A binder for this site on the Pseudomonas type II toxin-antitoxin system MqsR family toxin faces two kinds of chemistry side by side: a helix crowded with acidic side chains, and a neighbouring strand and loop that mix aromatic, polar and charged groups. The candidate here is an 81-residue helical minibinder. All structures and binding outcomes described are computational estimates, and none has been measured.

Target sequence: MEAQKNENVGPTYNLENLKKTVKDLGKKSFTGSSMAGIAELGMTVEDAIDCIDCLCIDDFYKTMPSMKDPGHFQDVYHGKYWSEEIYIKFTGYTVGPVVISFKEK

Starting binder sequence: MSLAERAREILRNGTLEEIEAIMREVAKSDLPYEEKIELFTFAIEVMERYLERYPDDKMGKFFLKSMKRVRAEIIAEHARQ

In silico complex, binder last:
């Protein structure tokens, strides 16, 4: 049984603020798992930053609760790289890395 | 139709999405070095003209930037042989 999608709620975090954080922190904005996903896609960190910069609200897919941090939420977007769809998951509740998934959809 | 022939047709007449898809195929293909470079050069020129008309298209800019990087990687790999 699939987890319930949050169909009536837009993103938890402001997308433009997320983009600014990613540009400002560069590599530090990505968790180890998201860095592994970037490498697996054959992308550089610069590619991933550019991909995120291209996101718009229409790319928003869903908000989901964090399994690790109860009471907090994660926003999922579908990005694009050379016609390939990219699953991108953000957390914004801390000052740590904000990109927690970056992988082929 | 050969991959190279399809690529040229799409570069002349295709949508951005079609151009993205065919250039991904070209990059992964076993086409000869010279033909890959010719196709990437053509695709870069097409995207440069596109961006003259649509200079604020971030996706177009991202794609152009990534194509230039891939072309440079193909050249560098060839030079090591």
């Amino acid at each position: 049984m699939e987890a319930q999608k949050n169909e009536n709620v837009g993103p938890t975090y402001n997308l433009e603020n997320l983009k600014k954080t990613v540009k400002d922190l560069g590599k530090k904005s990505f968790t180890g798992s998201s860095m592994a996903g970037i490498a697996e896609l054959g992308m550089t960190v610069e590619d991933a930053i550019d991909c995120i910069d291209c996101l718009c609200i229409d790319d928003f897919y869903k908000t989901m609760p964090s399994m690790k941090d109860p009471g907090h939420f994660q926003d999922v977007y579908h990005g694009k790289y050379w016609s390939e769809e990219i699953y991108i998951k953000f957390t914004g509740y801390t000052v740590g890395p904000v990109v927690i998934s970056f992988k082929e959809k | 139709m050969s991959l190279a022939e399809r690529a040229r047709e799409i570069l002349r007449n295709g949508t951005l999405e079609e151009i993205e898809a065919i250039m991904r195929e070209v990059a992964k293909s076993d086409l000869p070095y010279e033909e890959k470079i010719e196709l990437f050069t053509f695709a870069i020129e097409v995207m440069e003209r596109y961006l003259e008309r649509y200079p604020d298209d971030k996706m177009g800019k991202f794609f152009l930037k990534s194509m230039k990087r891939v072309r440079a990687e193909i050249i560098a790999e060839h030079a090591r042989q």

In the starting model, binder helix 4 lies along the acidic helix, where its Lys58, Lys65 and Arg69 form salt bridges. Binder helix 2 meets the target's Trp82, Ser83 and Glu84, and side chains from helices 3 and 4 also touch Trp82. Each mutant is made from the template, meaning the best design so far, and is compared with it.

The first mutant carries Glu17Leu in helix 2, and predicted binding is greatly reduced. In the template, the backbone of Glu17 forms a hydrogen bond to target Ser83; with leucine, the binder cannot be placed reliably. Leucine has the same backbone groups, so that contact does not readily explain the loss. A hydrophobic side chain may simply be a poor match for this polar edge of the site.

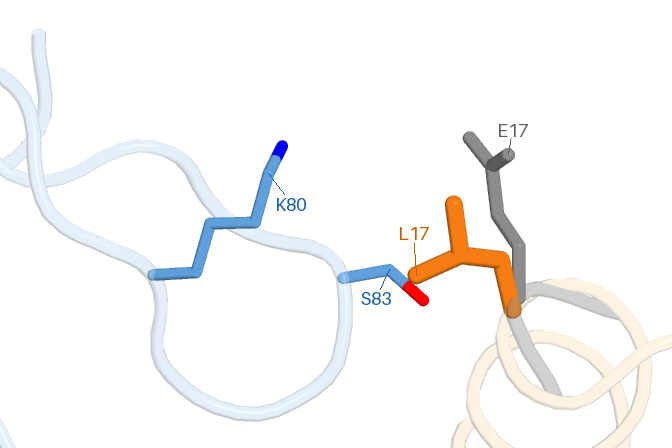
Glu17Leu, with the old side chain in gray, the new one in orange, and target Lys80 and Ser83 in blue. Each close-up shows one of several predicted models, with close polar atoms joined by dashes; the text goes by what most predictions agree on, which may be fewer bonds.

For Phe62Asp, in helix 4, the predicted effect is strongly negative. The phenyl ring rests against target Asp47, Asp50, Cys51, Cys54 and Tyr81, whereas the mutant has no well-defined binding mode. Aspartate probably costs twice, by removing a broad nonpolar surface and by bringing a negative charge close to the target's carboxylates.

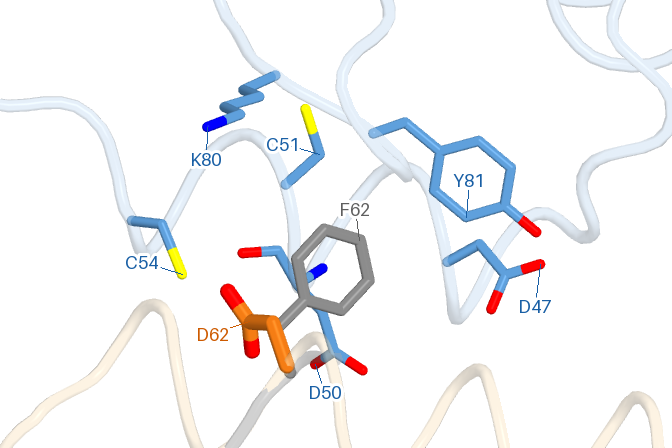
Phe62Asp laid onto the template's pose, with target Asp47, Asp50, Cys51, Cys54 and Tyr81.

The mutant combining Phe62Tyr, Met67Trp and Arg69Phe is far inferior by the score. In the template, Met67 touches target Trp82, while Arg69 makes a salt bridge with target Asp47 and a hydrogen bond to Tyr81. The new complex is too uncertain to show what replaces these contacts. An added hydroxyl at 62, extra bulk at 67 and the lost charge at 69 could each contribute, and their effects cannot be separated.

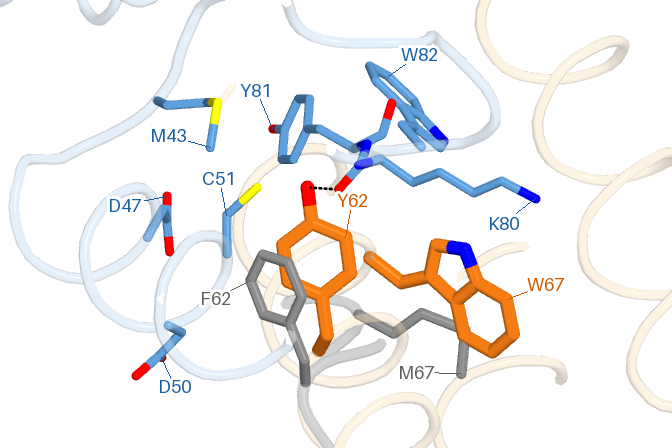
Phe62Tyr and Met67Trp, shown with target residues including Asp47, Asp50, Tyr81 and Trp82.

With Phe62Gly, predicted binding is sharply reduced. The ring that spans the target's acidic helix and Tyr81 is gone, and no dependable complex emerges. Since glycine adds no charge, lost packing is a likely cause, although its flexible backbone may also destabilize helix 4.

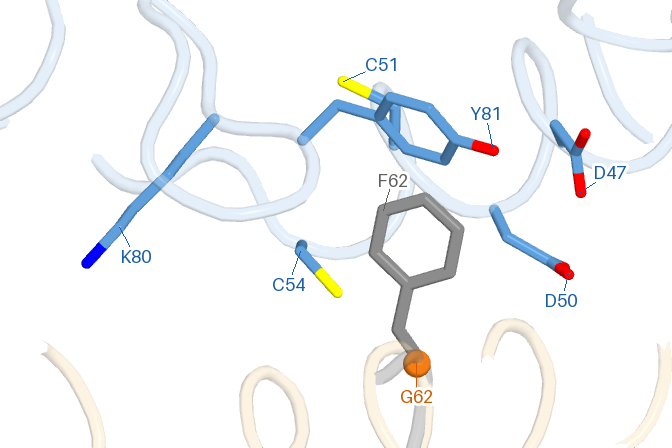
Phe62Gly superimposed on the template's pose, near target Asp47, Asp50, Cys51, Cys54 and Tyr81.

Arg24Glu reverses a charge in helix 2, and predicted binding is improved. Arg24 lies against target Trp82 and Glu84 and forms a salt bridge with the latter. Glu24 keeps the packing and adds hydrogen bonds to the backbone and side chain of target Ser83, though it sits near the like charge of Glu84. Binder Lys28 now pairs with Glu84, and binder Lys58 settles against target Asp53, while binder Glu17 and Glu20 lose their hydrogen bonds to Ser83. Giving up a salt bridge seems affordable when a neighbour can take it over. This mutant becomes the template.

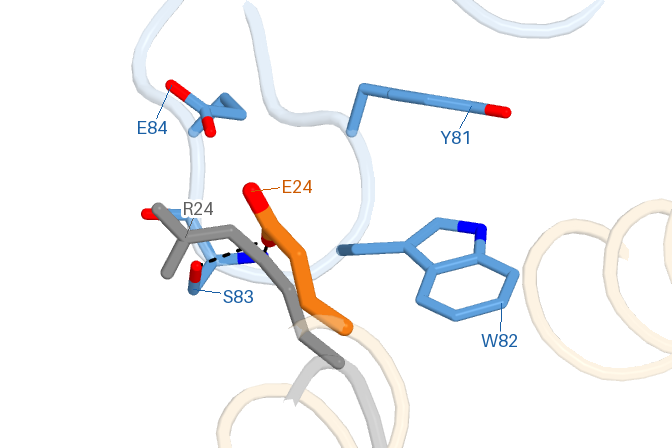
Arg24Glu beside target Tyr81, Trp82, Ser83 and Glu84.

Ala21Arg leaves predicted binding essentially unchanged. Alanine only grazes target Ser83, and arginine makes fuller contact with it but gains no salt bridge. The position appears to have room for a long side chain without rewarding it, and the template keeps Ala21.

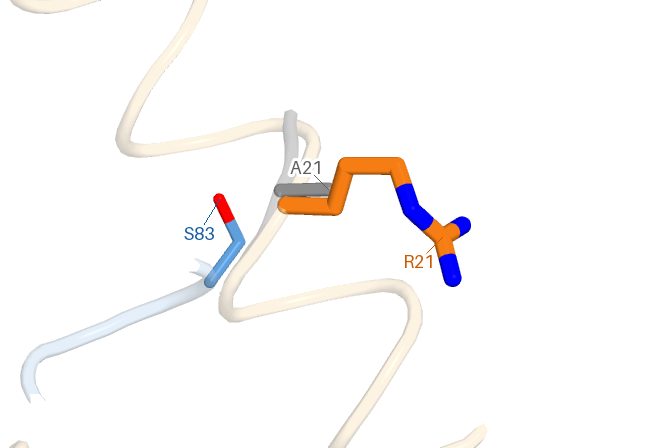
Ala21Arg next to target Ser83.

The predicted effect of Phe62Lys is strongly negative. The ring's contacts with the target's acidic helix and Tyr81 give way to a complex that cannot be modelled with confidence. Lysine might look like a natural partner for target Asp47 and Asp50, but the result suggests that this spot calls for nonpolar packing, and that nearby acids do not repay the cost of partly burying a charge.

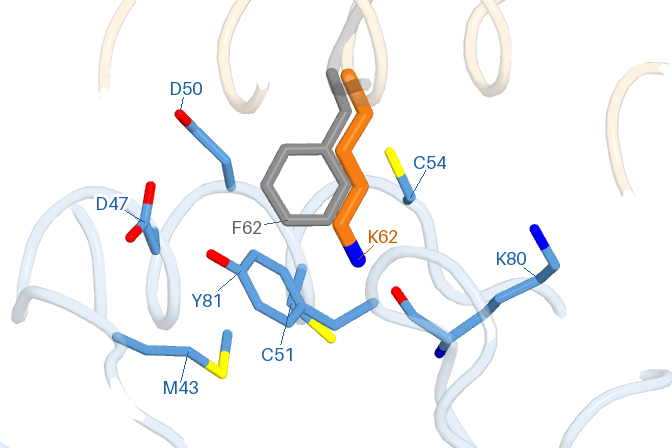
Phe62Lys laid onto the template's pose, among target residues including Asp47, Asp50, Cys51 and Tyr81.

Glu24Ser is about level with the template by the score. Serine only brushes target Trp82 and Ser83, giving up the glutamate's hydrogen bonds but also its unfavorable approach to target Glu84. These effects may cancel, or the earlier gain may owe more to removing arginine than to adding glutamate. Glu24 stays.

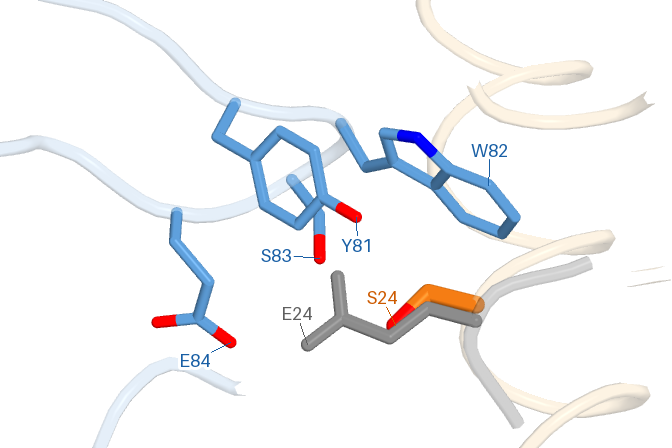
Glu24Ser with target Tyr81, Trp82, Ser83 and Glu84.

Glu17Asp, Glu20Gln and Phe62Leu are made together, and the predicted effect is positive. Glu17 has no stable target contact in the template, whereas Asp17 forms a salt bridge with target Lys80. Position 20 exchanges its own salt bridge to Lys80 for a hydrogen bond and still rests on target Trp82. Leu62 retains the ring's contacts with target Asp47, Asp50, Cys51 and Tyr81, but does not reach Cys54.

Elsewhere, binder Ser66 gains contact with target Tyr81, and binder Arg69 bonds to the backbone of target Gly42, while binder Lys58 loses a hydrogen bond to the backbone of target Asp53. No single change can take the credit, though position 62 evidently need not be aromatic. All three pass into the template.

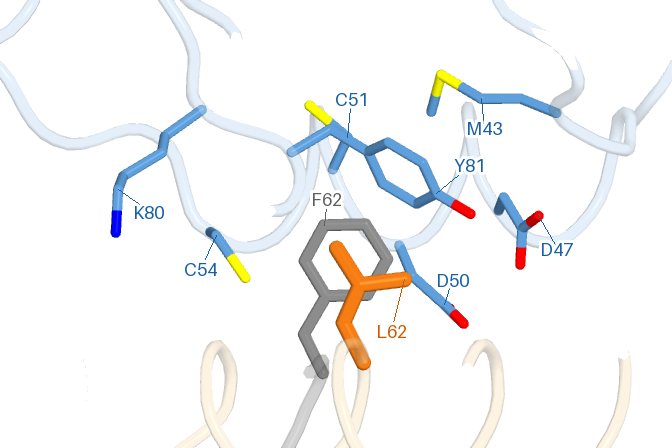
Phe62Leu among target Met43, Asp47, Asp50, Cys51, Cys54, Lys80 and Tyr81.

Predicted binding is greatly reduced by Met67Phe. Methionine is one of the side chains gathered around target Trp82, and with phenylalanine the binder's placement becomes uncertain. A flexible chain may fit against the indole where a rigid ring cannot, which would also be consistent with the earlier mutant containing Met67Trp.

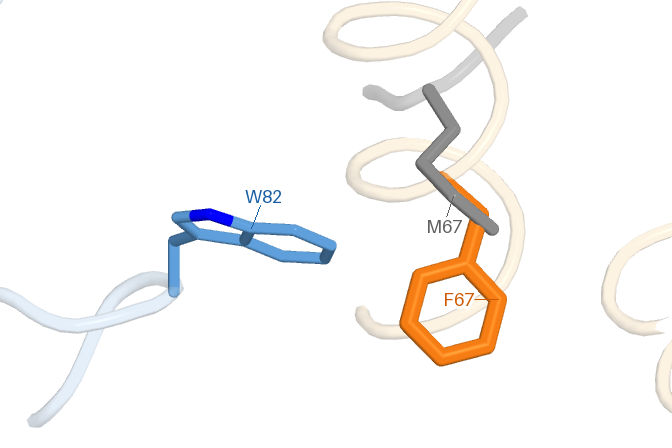
Met67Phe beside target Trp82.

Ser66Arg, in helix 4, is far inferior by the score. Serine sits against target Tyr81 and Trp82 and forms a hydrogen bond to the tryptophan; the mutant yields no trustworthy arrangement. Arginine is probably too large for this close approach between the proteins, despite the acidic residues nearby.

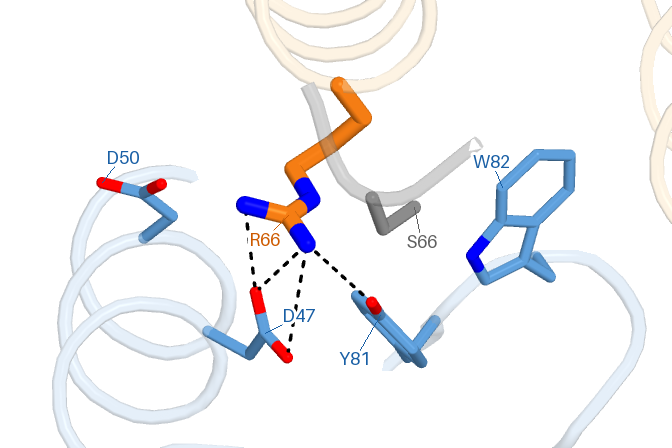
Ser66Arg with target Asp47, Asp50, Tyr81 and Trp82.

Lys65Phe has a large negative predicted effect. Lysine lies along target Glu46 and forms salt bridges with both Glu46 and Asp50. The mutant's contacts cannot be assigned reliably, but a phenyl ring cannot form such bridges, so the likely cost is leaving these carboxylates without their positive partner.

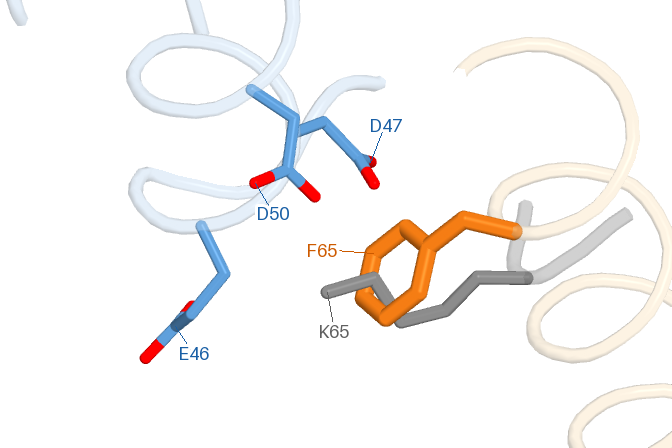
Lys65Phe facing target Glu46, Asp47 and Asp50.

With Phe63Leu, predicted binding is much reduced. Phe63 contacts target Trp82, and the leucine version finds no convincing fit on the target. The ring's size or flat face may be needed, either against the indole or to support neighbouring binder side chains. The same substitution is accommodated at position 62, so whether a change is conservative depends on its surroundings.

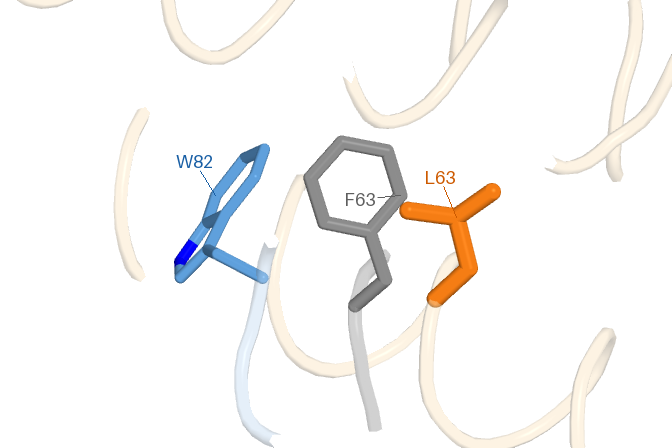
Phe63Leu next to target Trp82.

Met59Gln, early in helix 4, is superior by the score. Like methionine, glutamine lies against target Cys54 and Lys80, and it adds a hydrogen bond to the Lys80 backbone. The gain plausibly comes from an amide of similar reach that satisfies a backbone polar group while preserving the packing. Gln59 joins the template.

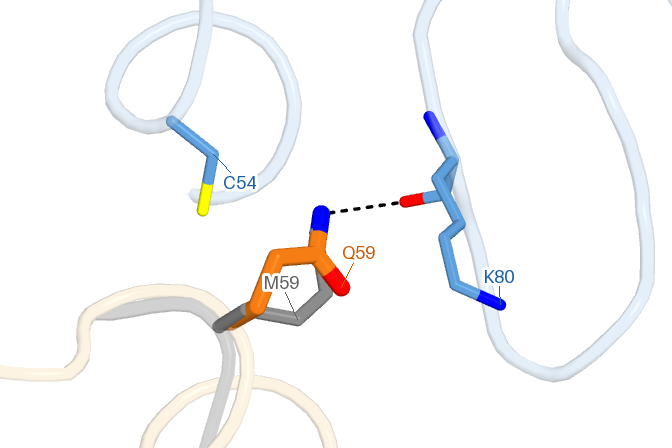
Met59Gln with target Cys54 and Lys80.

For Leu62Arg, the predicted effect is strongly negative. Arginine still touches target Asp50 and Tyr81 and reaches Cys54, but it loses leucine's contacts with Asp47 and Cys51 and forms no salt bridge. Binder Lys65 gains packing against target Asp50; however, binder Lys58 loses its packing against Asp53, and binder Gln59 loses both its packing and its hydrogen bond at Lys80. A long, charged residue here seems to disturb its neighbours as well as fitting poorly itself.

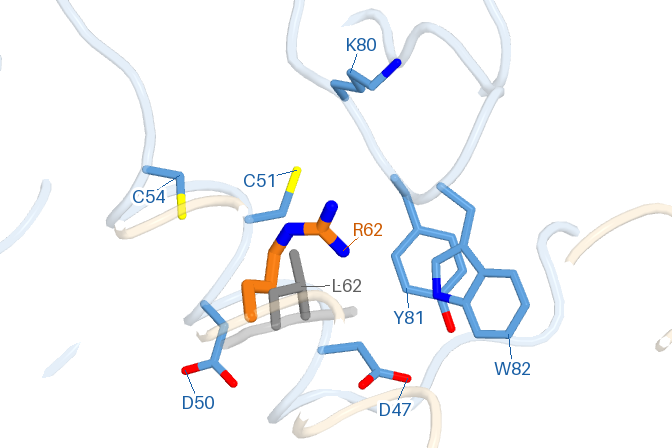
Leu62Arg among target residues including Asp47, Asp50, Cys51, Cys54, Lys80 and Tyr81.

After Ala21Leu, predicted binding is about the same. Leucine turns alanine's glancing touch on target Ser83 into packing, much as arginine does. Neither a charged nor a nonpolar extension helps, which suggests that extra contact with this serine is worth little. The template retains alanine.

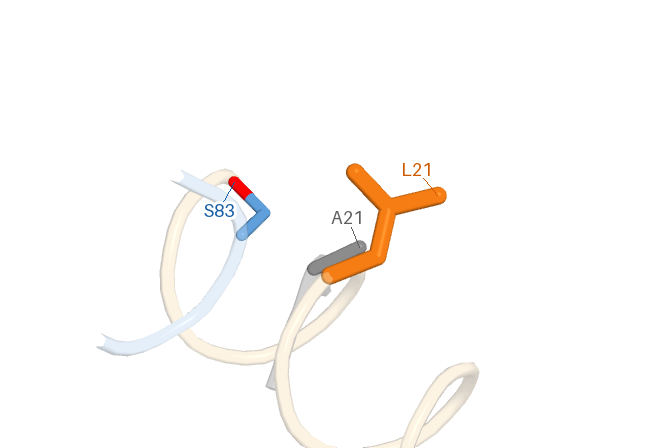
Ala21Leu beside target Ser83.

The mutant with Gln59Lys, Phe63Gln and Ser66Met shows greatly reduced predicted binding. It replaces the amide bonded to the backbone of target Lys80, the ring against target Trp82, and the small hydroxyl side chain bonded to that tryptophan. No reliable complex is obtained. The single changes at 63 and 66 make both positions plausible culprits, but none of these three substitutions is tested alone.

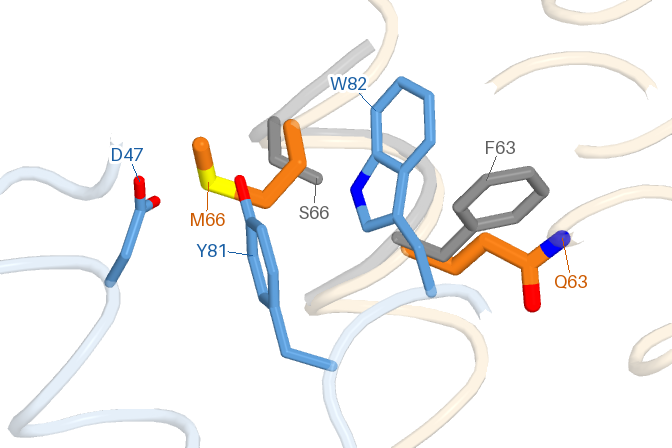
Ser66Met and Phe63Gln laid onto the template's pose, with target Asp47, Tyr81 and Trp82.

The best design overall carries Glu17Asp, Glu20Gln, Arg24Glu, Met59Gln and Phe62Leu. It is far superior to the starting binder by the score, and its interface is predicted with confidence.

Final binder sequence: MSLAERAREILRNGTLDEIQAIMEEVAKSDLPYEEKIELFTFAIEVMERYLERYPDDKQGKLFLKSMKRVRAEIIAEHARQ

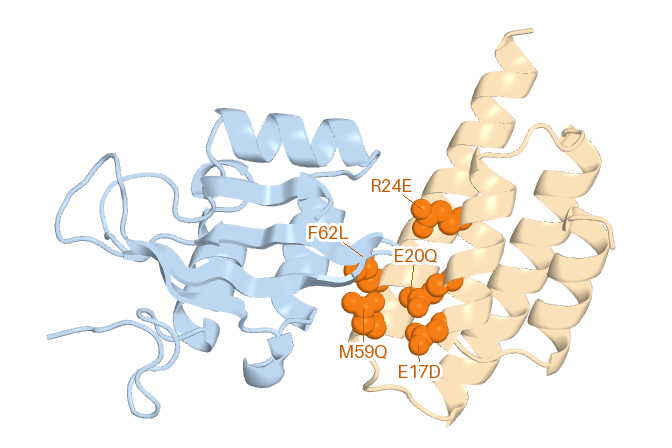
The whole final complex, with the target in pale blue, the binder in pale orange, and side chains that differ from the start as orange spheres.

The predictions favor a binder that closely surrounds target Trp82, here using Gln20, Met23, Glu24, Phe40, Phe63, Ser66, Met67 and Val70. Among the tested positions, they point to an aromatic ring at 63, a small hydrogen-bonding residue at 66 and a flexible nonpolar chain at 67. At binder position 62 they favor a hydrophobic side chain, leucine or phenylalanine, despite the adjacent acids. Positive charge is better placed at binder Lys58, Lys65 and Arg69, which pair with the target's acidic helix, although only Lys65 is tested on its own.

Around this core, the models favor polar partners: binder Asp17 and Gln20 for target Lys80, binder Gln59 for that lysine's backbone, and binder Lys28 for target Glu84. Binder position 24 accepts glutamate or serine, and position 21 is indifferent to the larger residues tried. The changes to avoid, by these predictions, are a charge or glycine at 62, leucine at 63, bulk at 66, an aromatic ring at 67, and hydrophobic replacements for the charged residues at 17 and 65.